# Nanobody design against a Sphingomonadaceae PD-(D/E)XK domain

The site is a mostly helical surface where exposed aromatic and aliphatic side chains lie beside a cluster of glutamates. A binder has to cover the greasy patch without leaving those acids buried and unpaired. The target is a PD-(D/E)XK endonuclease-like domain-containing protein from Sphingomonadaceae, possibly just one domain of it, and the binder is a nanobody.

Target sequence: MKHAPLRGAVFHAILRDCLEAQRPPKETEIQLIACKIWQDSFAAITHKNWHDLVPDGEEYEYTINAARMAFGLHTTNTAA

Starting nanobody: QVQLQESGGGLVQAGGSLRLSCAASGSISSIVFTGWYRQAPGKEREFVAGIFRKGTTYYADSVKGRFTISRDNAKNTVYLQMNSLKPEDTAVYYCAVWIWGSSGSSSSPGGFYNYWGQGTQVTVSS

Backbone model:
């Protein structure tokens, strides 16, 4: 039922690097995870790839926030 | 945590219309997308129509121009208006919602979770 199948090797590598360095993910790492979340969730339905999304659009906003939540980061868009 | 109740299915002649409803209850504040899917006997479940929280809509090619998805936020209900129905629209129709996941406290990593209703039968006779 519920499932967020992030790309295993890439996600685990990013998570391990962050844990070992006790650092937050870089913005490029967040973007990579957001891309995987979008491609796994909505790309087929919408016929849009992650890089086709308008950055201030709702699809981008929800997906980048889901990526931040995967690393335990606070989202900035929940009030909208 | 989210419960979905579909209604509005039934038997209708080709060319007719039906309106399906999907009422959501429970922890609904995180819903970002509501979609209708359908499954005919012996077929794979397929996407029909969906609506994002702020109103962006998508439709499968096979239903464009005939089906319209809409939402009533006061009732937490999403509708699928189905016009010009054809026998090939015969299926069980499922409502599904996608919510962004909470981080940190569950065995599920971040991303989107989904929840599904029980389905409502639509039968279009010729």
């Amino acid at each position: 039922m519920k499932h967020a199948p992030l790309r295993g090797a890439v996600f685990h590598a990013i998570l391990r690097d962050c844990l070992e360095a006790q650092r937050p993910p870089k913005e490029t790492e967040i973007q990579l995870i957001a891309c995987k979340i979008w491609q796994d969730s909505f790309a087929a339905i919408t016929h849009k790839n992650w890089h086709d999304l308008v950055p201030d659009g709702e699809e981008y906003e929800y997906t980048i926030n889901a990526a931040r939540m995967a690393f335990g980061l606070h989202t900035t868009n929940t009030a909208a | 945590q989210v419960q979905l109740q579909e209604s509005g299915g039934g038997l209708v002649q080709a060319g007719g219309s039906l309106r399906l409803s999907c009422a959501a209850s429970g922890s609904i504040s995180s819903i970002v997308f509501t979609g209708w899917y359908r499954q005919a006997p012996g077929k794979e479940r397929e996407f029909v129509a969906g609506i994002f929280r702020k109103g962006t809509t998508y439709y499968a090619d096979s239903v464009k121009g005939r089906f319209t998805i809409s939402r009533d936020n006061a009732k937490n209900t999403v509708y699928l208006q189905m016009n010009s129905l054809k026998p090939e629209d015969t299926a069980v129709y499922y409502c599904a919602v996608w919510i962004w996941g909470s981080s940190g406290s569950s065995s599920s990593p971040g991303g989107f979770y989904n929840y599904w209703g029980q389905g409502t039968q639509v039968t279009v006779s010729s």

Every structure and outcome here is a computed prediction, with nothing measured at the bench. Numbering is sequential along each chain and follows no antibody scheme. Each variant is built on the incumbent, the best design so far, and compared with it. Mutations are always in the binder, and the residues they touch are the target's.

## 1. K54→M and W100→F

K54 in CDR2 lies against target E58 and hydrogen-bonds to it through the backbone. W100 in CDR3 covers target Y62, N65, M69 and T78. The modelled interface deteriorates sharply.

M54 keeps the E58 contacts, while F100 touches Y62, A66 and M69. Binder Y113 reaches target P5, but binder G55 and T56 lose their backbone bonds to E58. Removing a positive charge beside the glutamates may be costly, as may a ring with no polar group beside N65.

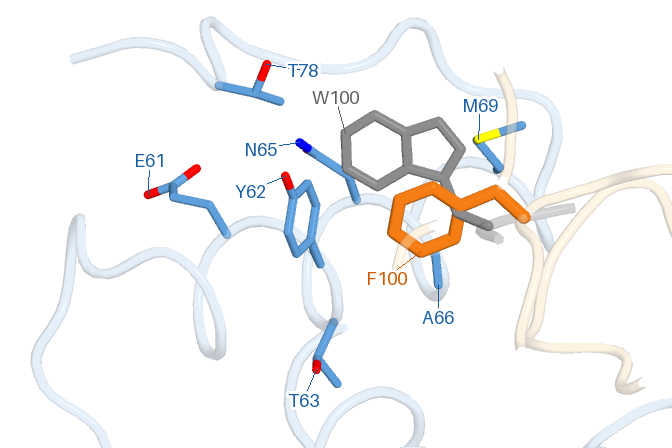
W100→F near target Y62, N65, A66 and M69, with the old side chain gray, the new one orange and target residues blue, as in all close-ups. These views use one predicted model apiece and draw its polar contacts as dashes; the text counts only contacts that most of the models share.

## 2. V32→M and R53→F

V32 in CDR1 and R53 in CDR2 both rest on target Y62, and the R53 backbone bonds to E58. Together these mutations are expected to hurt badly.

The variant cannot be placed reliably on the target. Crowding around Y62 or the loss of a charge near the acids could be responsible.

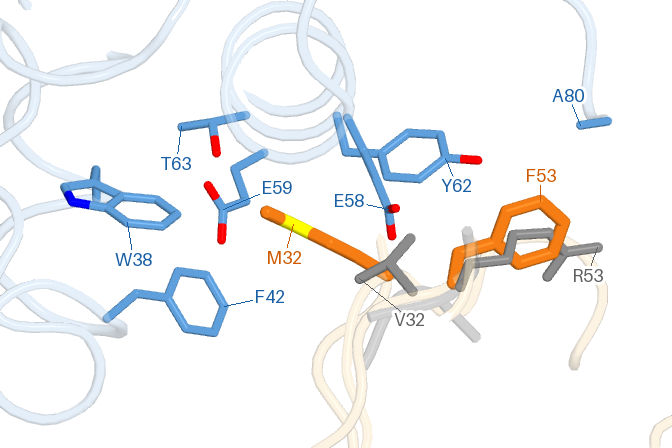
V32→M and R53→F near target F42, E58, E59 and Y62.

## 3. Y58→S, P109→I and N114→V

Binder Y58 lies on target T46 and K48 and hydrogen-bonds to K48 and E59. In CDR3, P109 grazes target L6, and N114 has no lasting partner. The modelled interface deteriorates severely, leaving no dependable pose.

Serine lacks the reach and surface of tyrosine, which makes Y58→S the natural suspect, although the CDR3 changes may contribute.

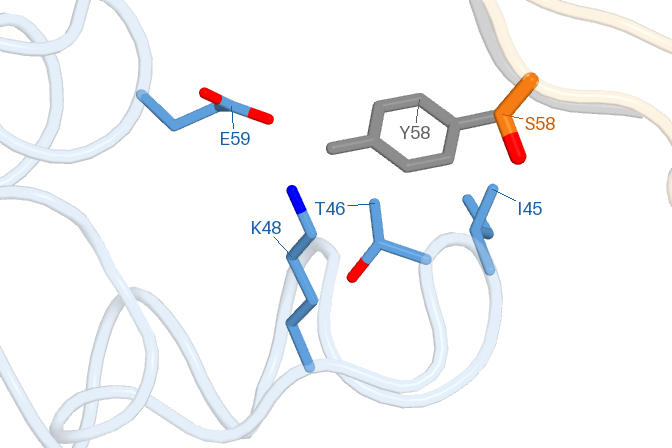
Y58→S near target T46, K48 and E59, with the variant laid onto the earlier design's pose.

## 4. F52→N and Y115→F

F52 in CDR2 sits among target W38, F42, E58, E59 and Y62, while Y115 makes no regular contact. The pair is expected to hurt greatly.

No convincing complex emerges. A small polar amide is probably a poor substitute for a ring in this aromatic pocket.

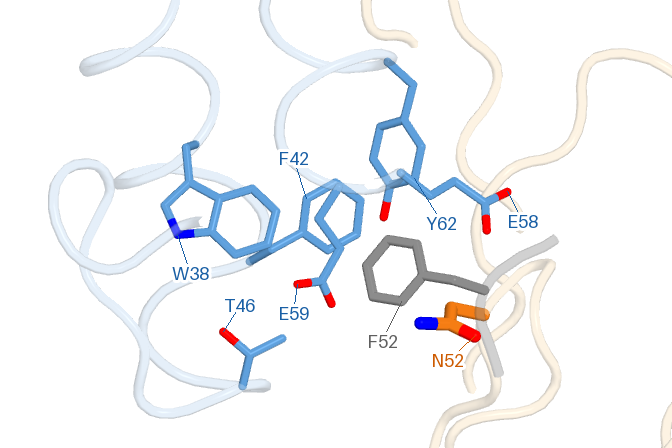
F52→N among target W38, F42, E58, E59 and Y62.

## 5. R53→S and S103→Q

R53 contacts target Y62 and E58, and S103 in CDR3 brushes M69, A70 and G72. Again the modelled interface deteriorates sharply, and the binder's placement becomes uncertain.

Both a large and a small replacement for R53 have now fared poorly, suggesting that its long, positive side chain matters. Each came with another mutation, however.

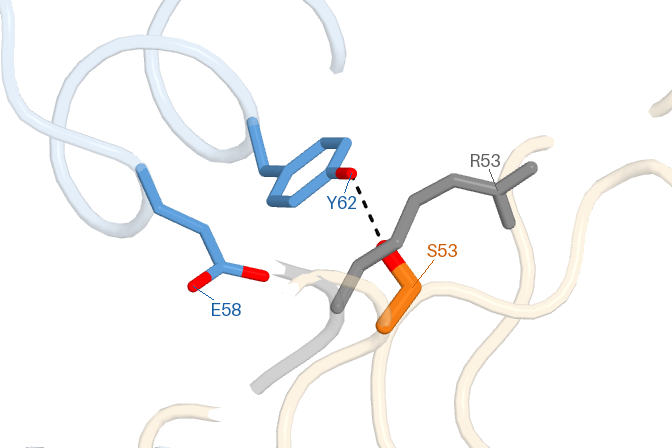
R53→S beside target E58 and Y62.

## 6. W98→Y and F112→Y

In CDR3, W98 touches target F42, and F112 nestles among I37, F42, Y62, T63 and A66. The modelled interface holds about level, so the incumbent stays.

Y98 still meets F42. Y112 retains I37, F42 and Y62, gives up A66, and hydrogen-bonds to the backbone and side chain of T63. Those bonds may only repay the cost of burying a hydroxyl.

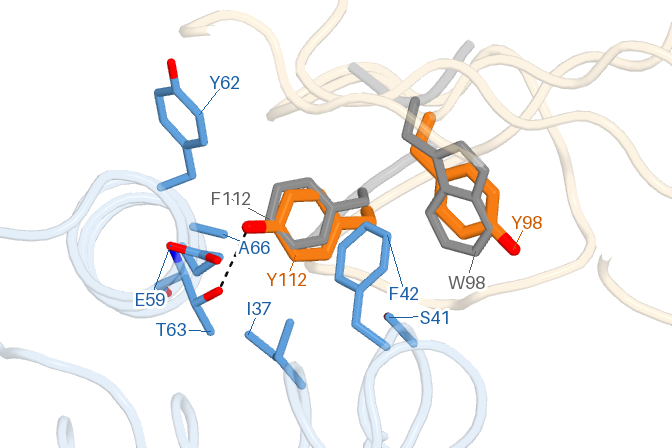
F112→Y and W98→Y near target I37, F42, Y62, T63 and A66.

## 7. V32→P, S103→D and N114→R

V32 leans on target Y62, S103 skims M69, A70 and G72, and N114 has no stable contact. The combination is expected to hurt.

P32 still touches Y62, while D103 and R114 only graze the target's N-terminus, at K2 and at M1 and H3 respectively. An aspartate may suit the nonpolar surface around M69 poorly, but the contacts identify no clear cause.

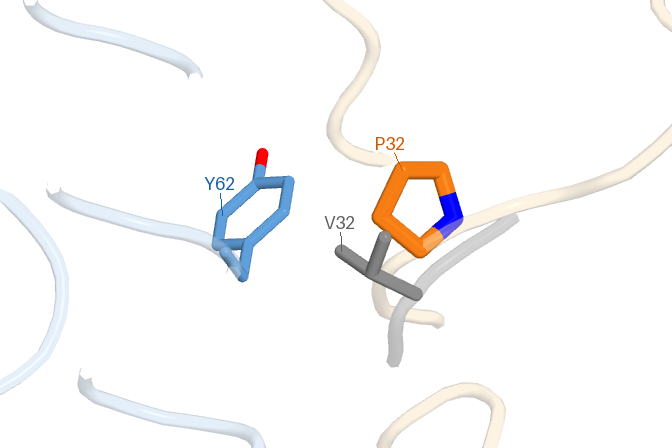
V32→P beside target Y62.

## 8. S102→M and G110→M

Both CDR3 residues touch the target lightly, S102 at M69 and G110 at L6, A66 and A70. With the methionines, the modelled interface deteriorates heavily.

M102 finds no partner, and M110 merely brushes R7. Binder F52, W100 and F112 all lose contact with target Y62, so the damage appears to spread from the loop into the core.

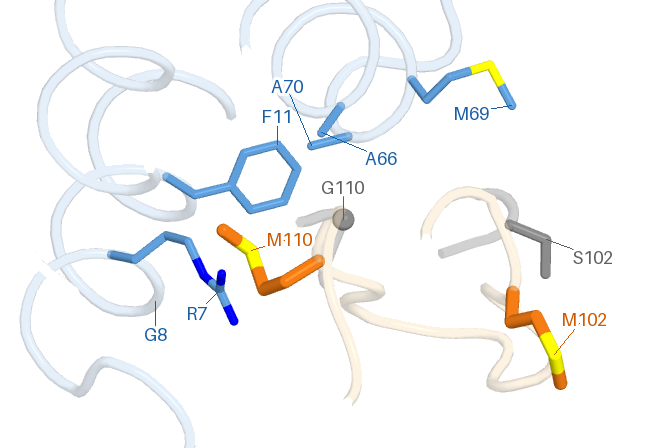
G110→M and S102→M near target R7, F11, A66, M69 and A70.

## 9. K54→R and W98→Y

K54 contacts target E58 through backbone and side chain, and W98 rests on F42. The modelled interface improves, and this variant becomes the incumbent.

R54 keeps the E58 contacts and adds a salt bridge to target E61, while Y98 stays on F42. Since W98→Y also appeared in the neutral variant 6, arginine is the likelier source of the gain. Its broad guanidinium group seems to reach an acid that lysine does not engage.

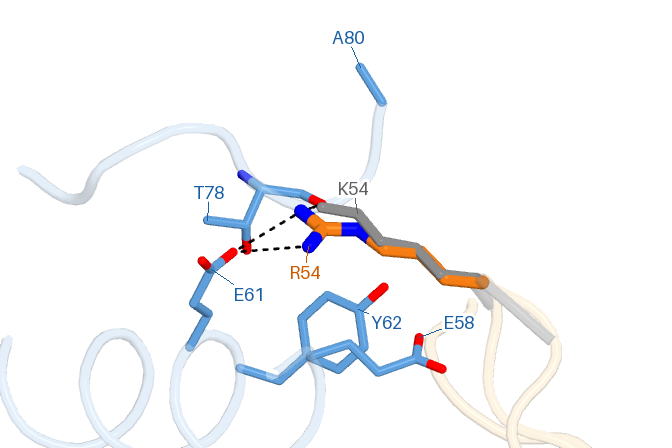
K54→R near target E58, E61 and Y62.

## 10. W100→Y and G110→K

In the incumbent, W100 spans target Y62, N65, M69, T75 and T78, and G110 lightly touches A66 and A70. These mutations are expected to help, and both are carried forward.

The pose shifts. Y100 lies on Y62, N65, A66 and M69, K110 has no settled contact, and binder P109 now meets target F11. Either mutation could drive the shift. Tyrosine may fit the helix while offering a polar group that the phenylalanine of variant 1 lacked. Position 110 evidently can hold a long side chain, despite variant 8.

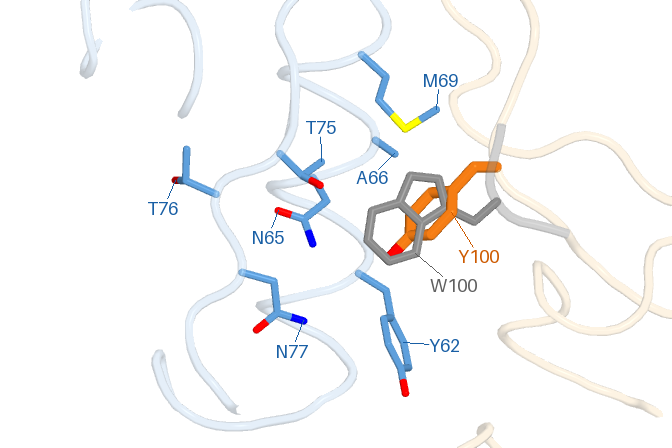
W100→Y near target Y62, N65, A66 and M69.

## 11. I28→T, S102→P and S103→P

Neither I28 in CDR1 nor the two CDR3 serines contact the target consistently. The modelled interface is essentially unchanged, and the mutations are not kept.

T28 remains unengaged, P102 grazes M69, and P103 settles against it. This peripheral contact apparently adds little.

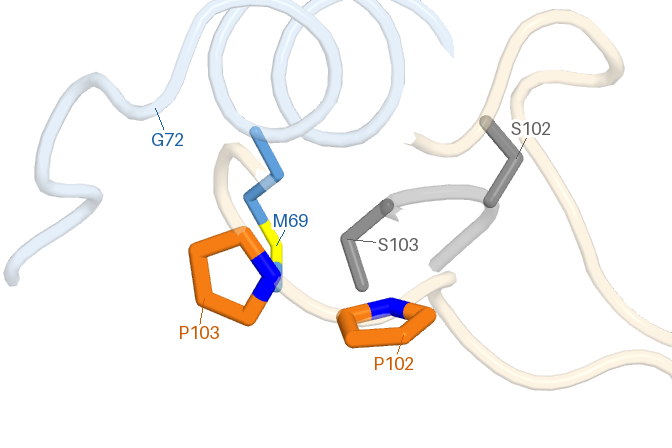
S103→P and S102→P near target M69 and G72, with the old binder laid onto the new pose.

## 12. F52→K and P109→W

F52 fills the pocket lined by target W38, F42, E58, E59 and Y62, and P109 rests on F11. A large deterioration follows in the modelled interface, with no trustworthy pose.

Lysine might pair with the nearby acids, but like asparagine it offers no ring to the aromatics. Tryptophan at 109 may also be too bulky beside F11.

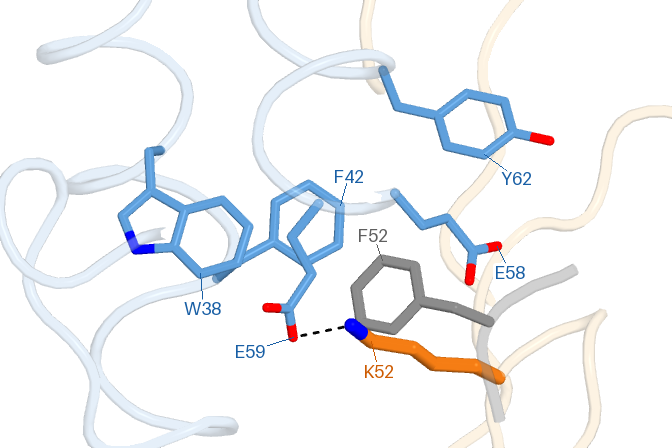
F52→K among target W38, F42, E58, E59 and Y62.

## 13. G101→A and S108→A

G101 has no steady partner, and S108 only brushes target H12. The two alanines are expected to hurt severely.

The binder no longer finds a well-defined position. The contacts do not explain this, though an altered CDR3 conformation is possible.

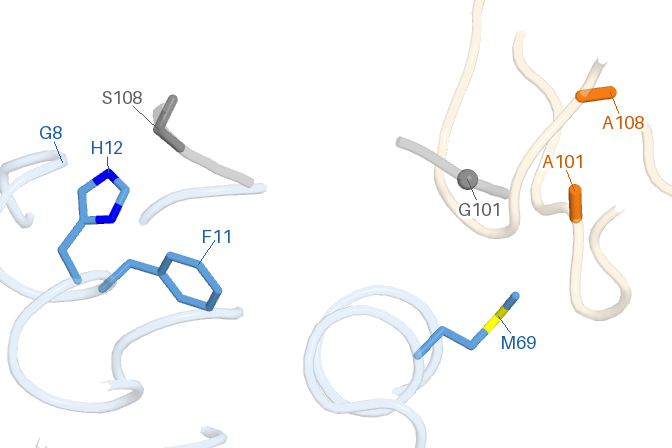
S108→A and G101→A near target F11, H12 and M69, with the variant laid onto the earlier design's pose.

## 14. S106→P, S108→A and N114→P

Of these CDR3 residues, only S108 reaches the target, with its light touch on H12. The modelled interface improves, and all three mutations enter the incumbent.

P106 lies against target R16 and L19 and bonds to H12 through its backbone. A108 and P114 make no lasting contact, while binder Y100 gains a hydrogen bond to N65. Proline may shape the loop and supply a nonpolar face for this helix, though its contribution is not isolated. S108→A is clearly tolerable in this setting.

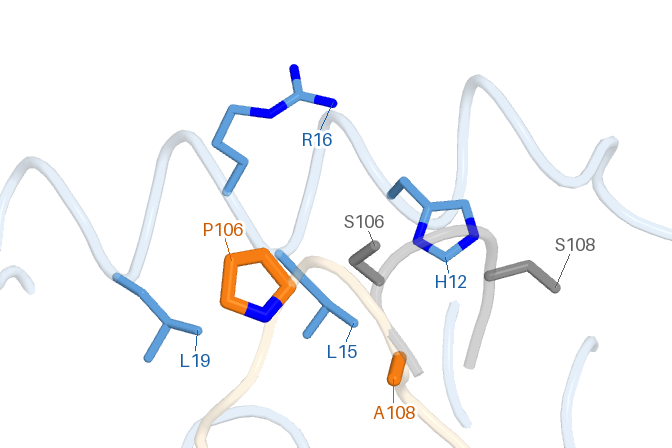
S106→P and S108→A near target H12, L15, R16 and L19, with the old binder laid onto the new pose.

## 15. I28→T and G101→A

I28 makes no regular contact, and G101 now grazes target M69. The pair is expected to make little difference, and the incumbent stands.

T28 stays free and A101 still grazes M69. Binder G104 loses its backbone bond with M69, and P106 lets go of L19, without evident cost. Both alanines of variant 13 are present here, so their effect seems to depend on the rest of the loop.

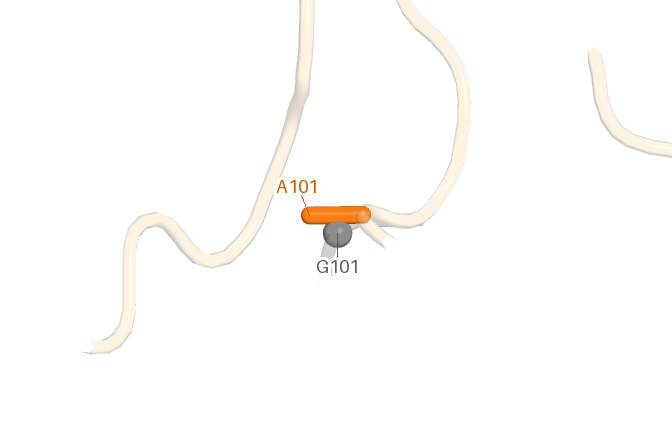
G101→A, with no target residue close enough to be drawn.

## 16. S103→P and Y113→I

S103 now lies against target M69, while Y113 has no persistent partner. The modelled interface neither improves nor deteriorates appreciably, so neither mutation is adopted.

P103 keeps the M69 contact, I113 remains unengaged, and binder P106 again loses L19. That outer contact looks dispensable.

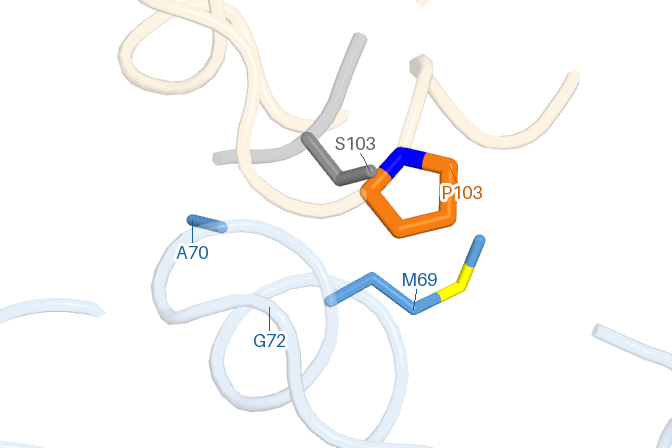
S103→P near target M69, A70 and G72.

## 17. S102→P and S103→P

S102 has no consistent contact, and S103 rests on target M69. No real change is expected from the two prolines, and the incumbent remains.

Neither proline holds a steady contact this time. As in variant 11, this stretch seems to accept stiffening without profiting from it.

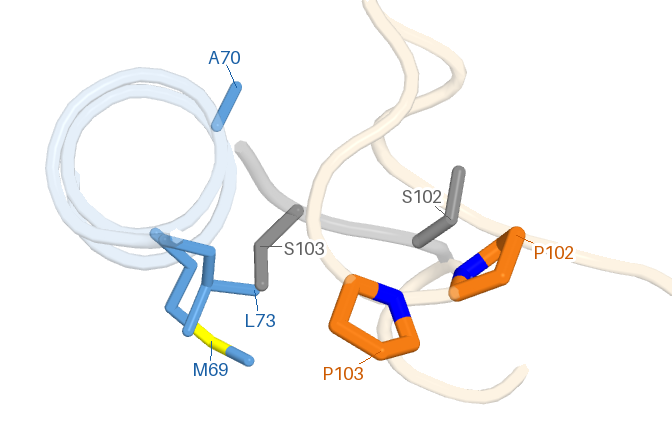
S103→P and S102→P near target M69, A70 and L73.

## 18. F52→Y, G55→V and P106→S

F52 occupies its pocket by target W38, F42 and Y62, the G55 backbone bonds to E58, and P106 engages H12, R16 and L19. The modelled interface deteriorates, and the variant is set aside.

Y52 loses W38 but keeps the rest of the pocket, V55 retains the E58 bond, and S106 disengages. Binder Y58 gains packing against E59, but binder R53 and G104 lose their backbone bonds to E58 and M69. Disturbance of either loop could account for the decline.

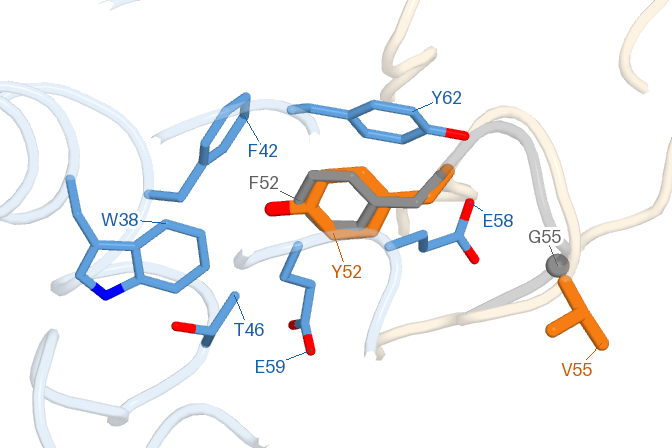
F52→Y and G55→V near target W38, F42, E58, E59 and Y62.

## The resulting design and what the target wants

The best design is variant 14, which carries K54→R, W98→Y, W100→Y, S106→P, S108→A, G110→K and N114→P. Its interface is confidently modelled and is predicted to be far better than that of the starting nanobody.

Final sequence: QVQLQESGGGLVQAGGSLRLSCAASGSISSIVFTGWYRQAPGKEREFVAGIFRRGTTYYADSVKGRFTISRDNAKNTVYLQMNSLKPEDTAVYYCAVYIYGSSGSPSAPKGFYPYWGQGTQVTVSS

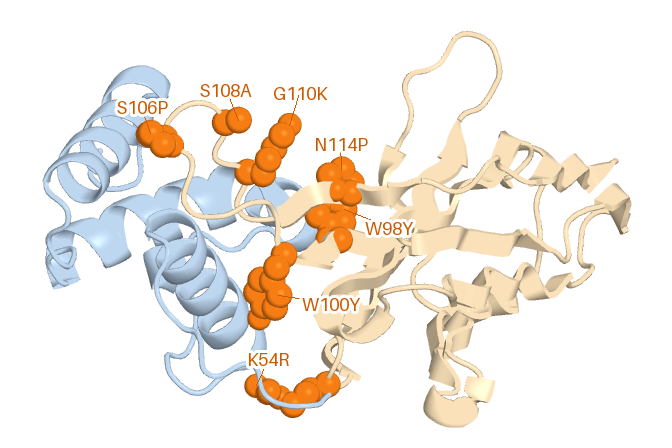
The whole final complex, with the target pale blue, the binder pale orange and side chains that differ from the start as orange spheres.

The predictions favor an aromatic core over target W38, F42 and Y62. That means phenylalanine at binder position 52, phenylalanine or tyrosine at 112, and tyrosine or tryptophan at 98. Binder V32, F33 and F47 extend the nonpolar cover across target Y62, F42 and I45, and tyrosine at 100 follows the helix from Y62 to M69 while bonding to N65.

At the acidic edge, they favor a CDR2 whose backbone from 53 to 56 bonds to target E58, with arginine retained at 53 and another at 54 to reach E61. Binder Y58 bridges target K48 and E59. In CDR3, prolines at 106 and 109 suit the target helix running from F11 to L19, while proline substitutions at 102 and 103 bring no predicted gain.

The changes to avoid are polar replacements for F52, loss of positive charge at 53 or 54, a small residue at binder position 58, and bulky nonpolar residues at 102, 109 or 110. Every variant combined mutations, so these warnings are inferences, and the CDR3 preferences in particular may change with the surrounding loop.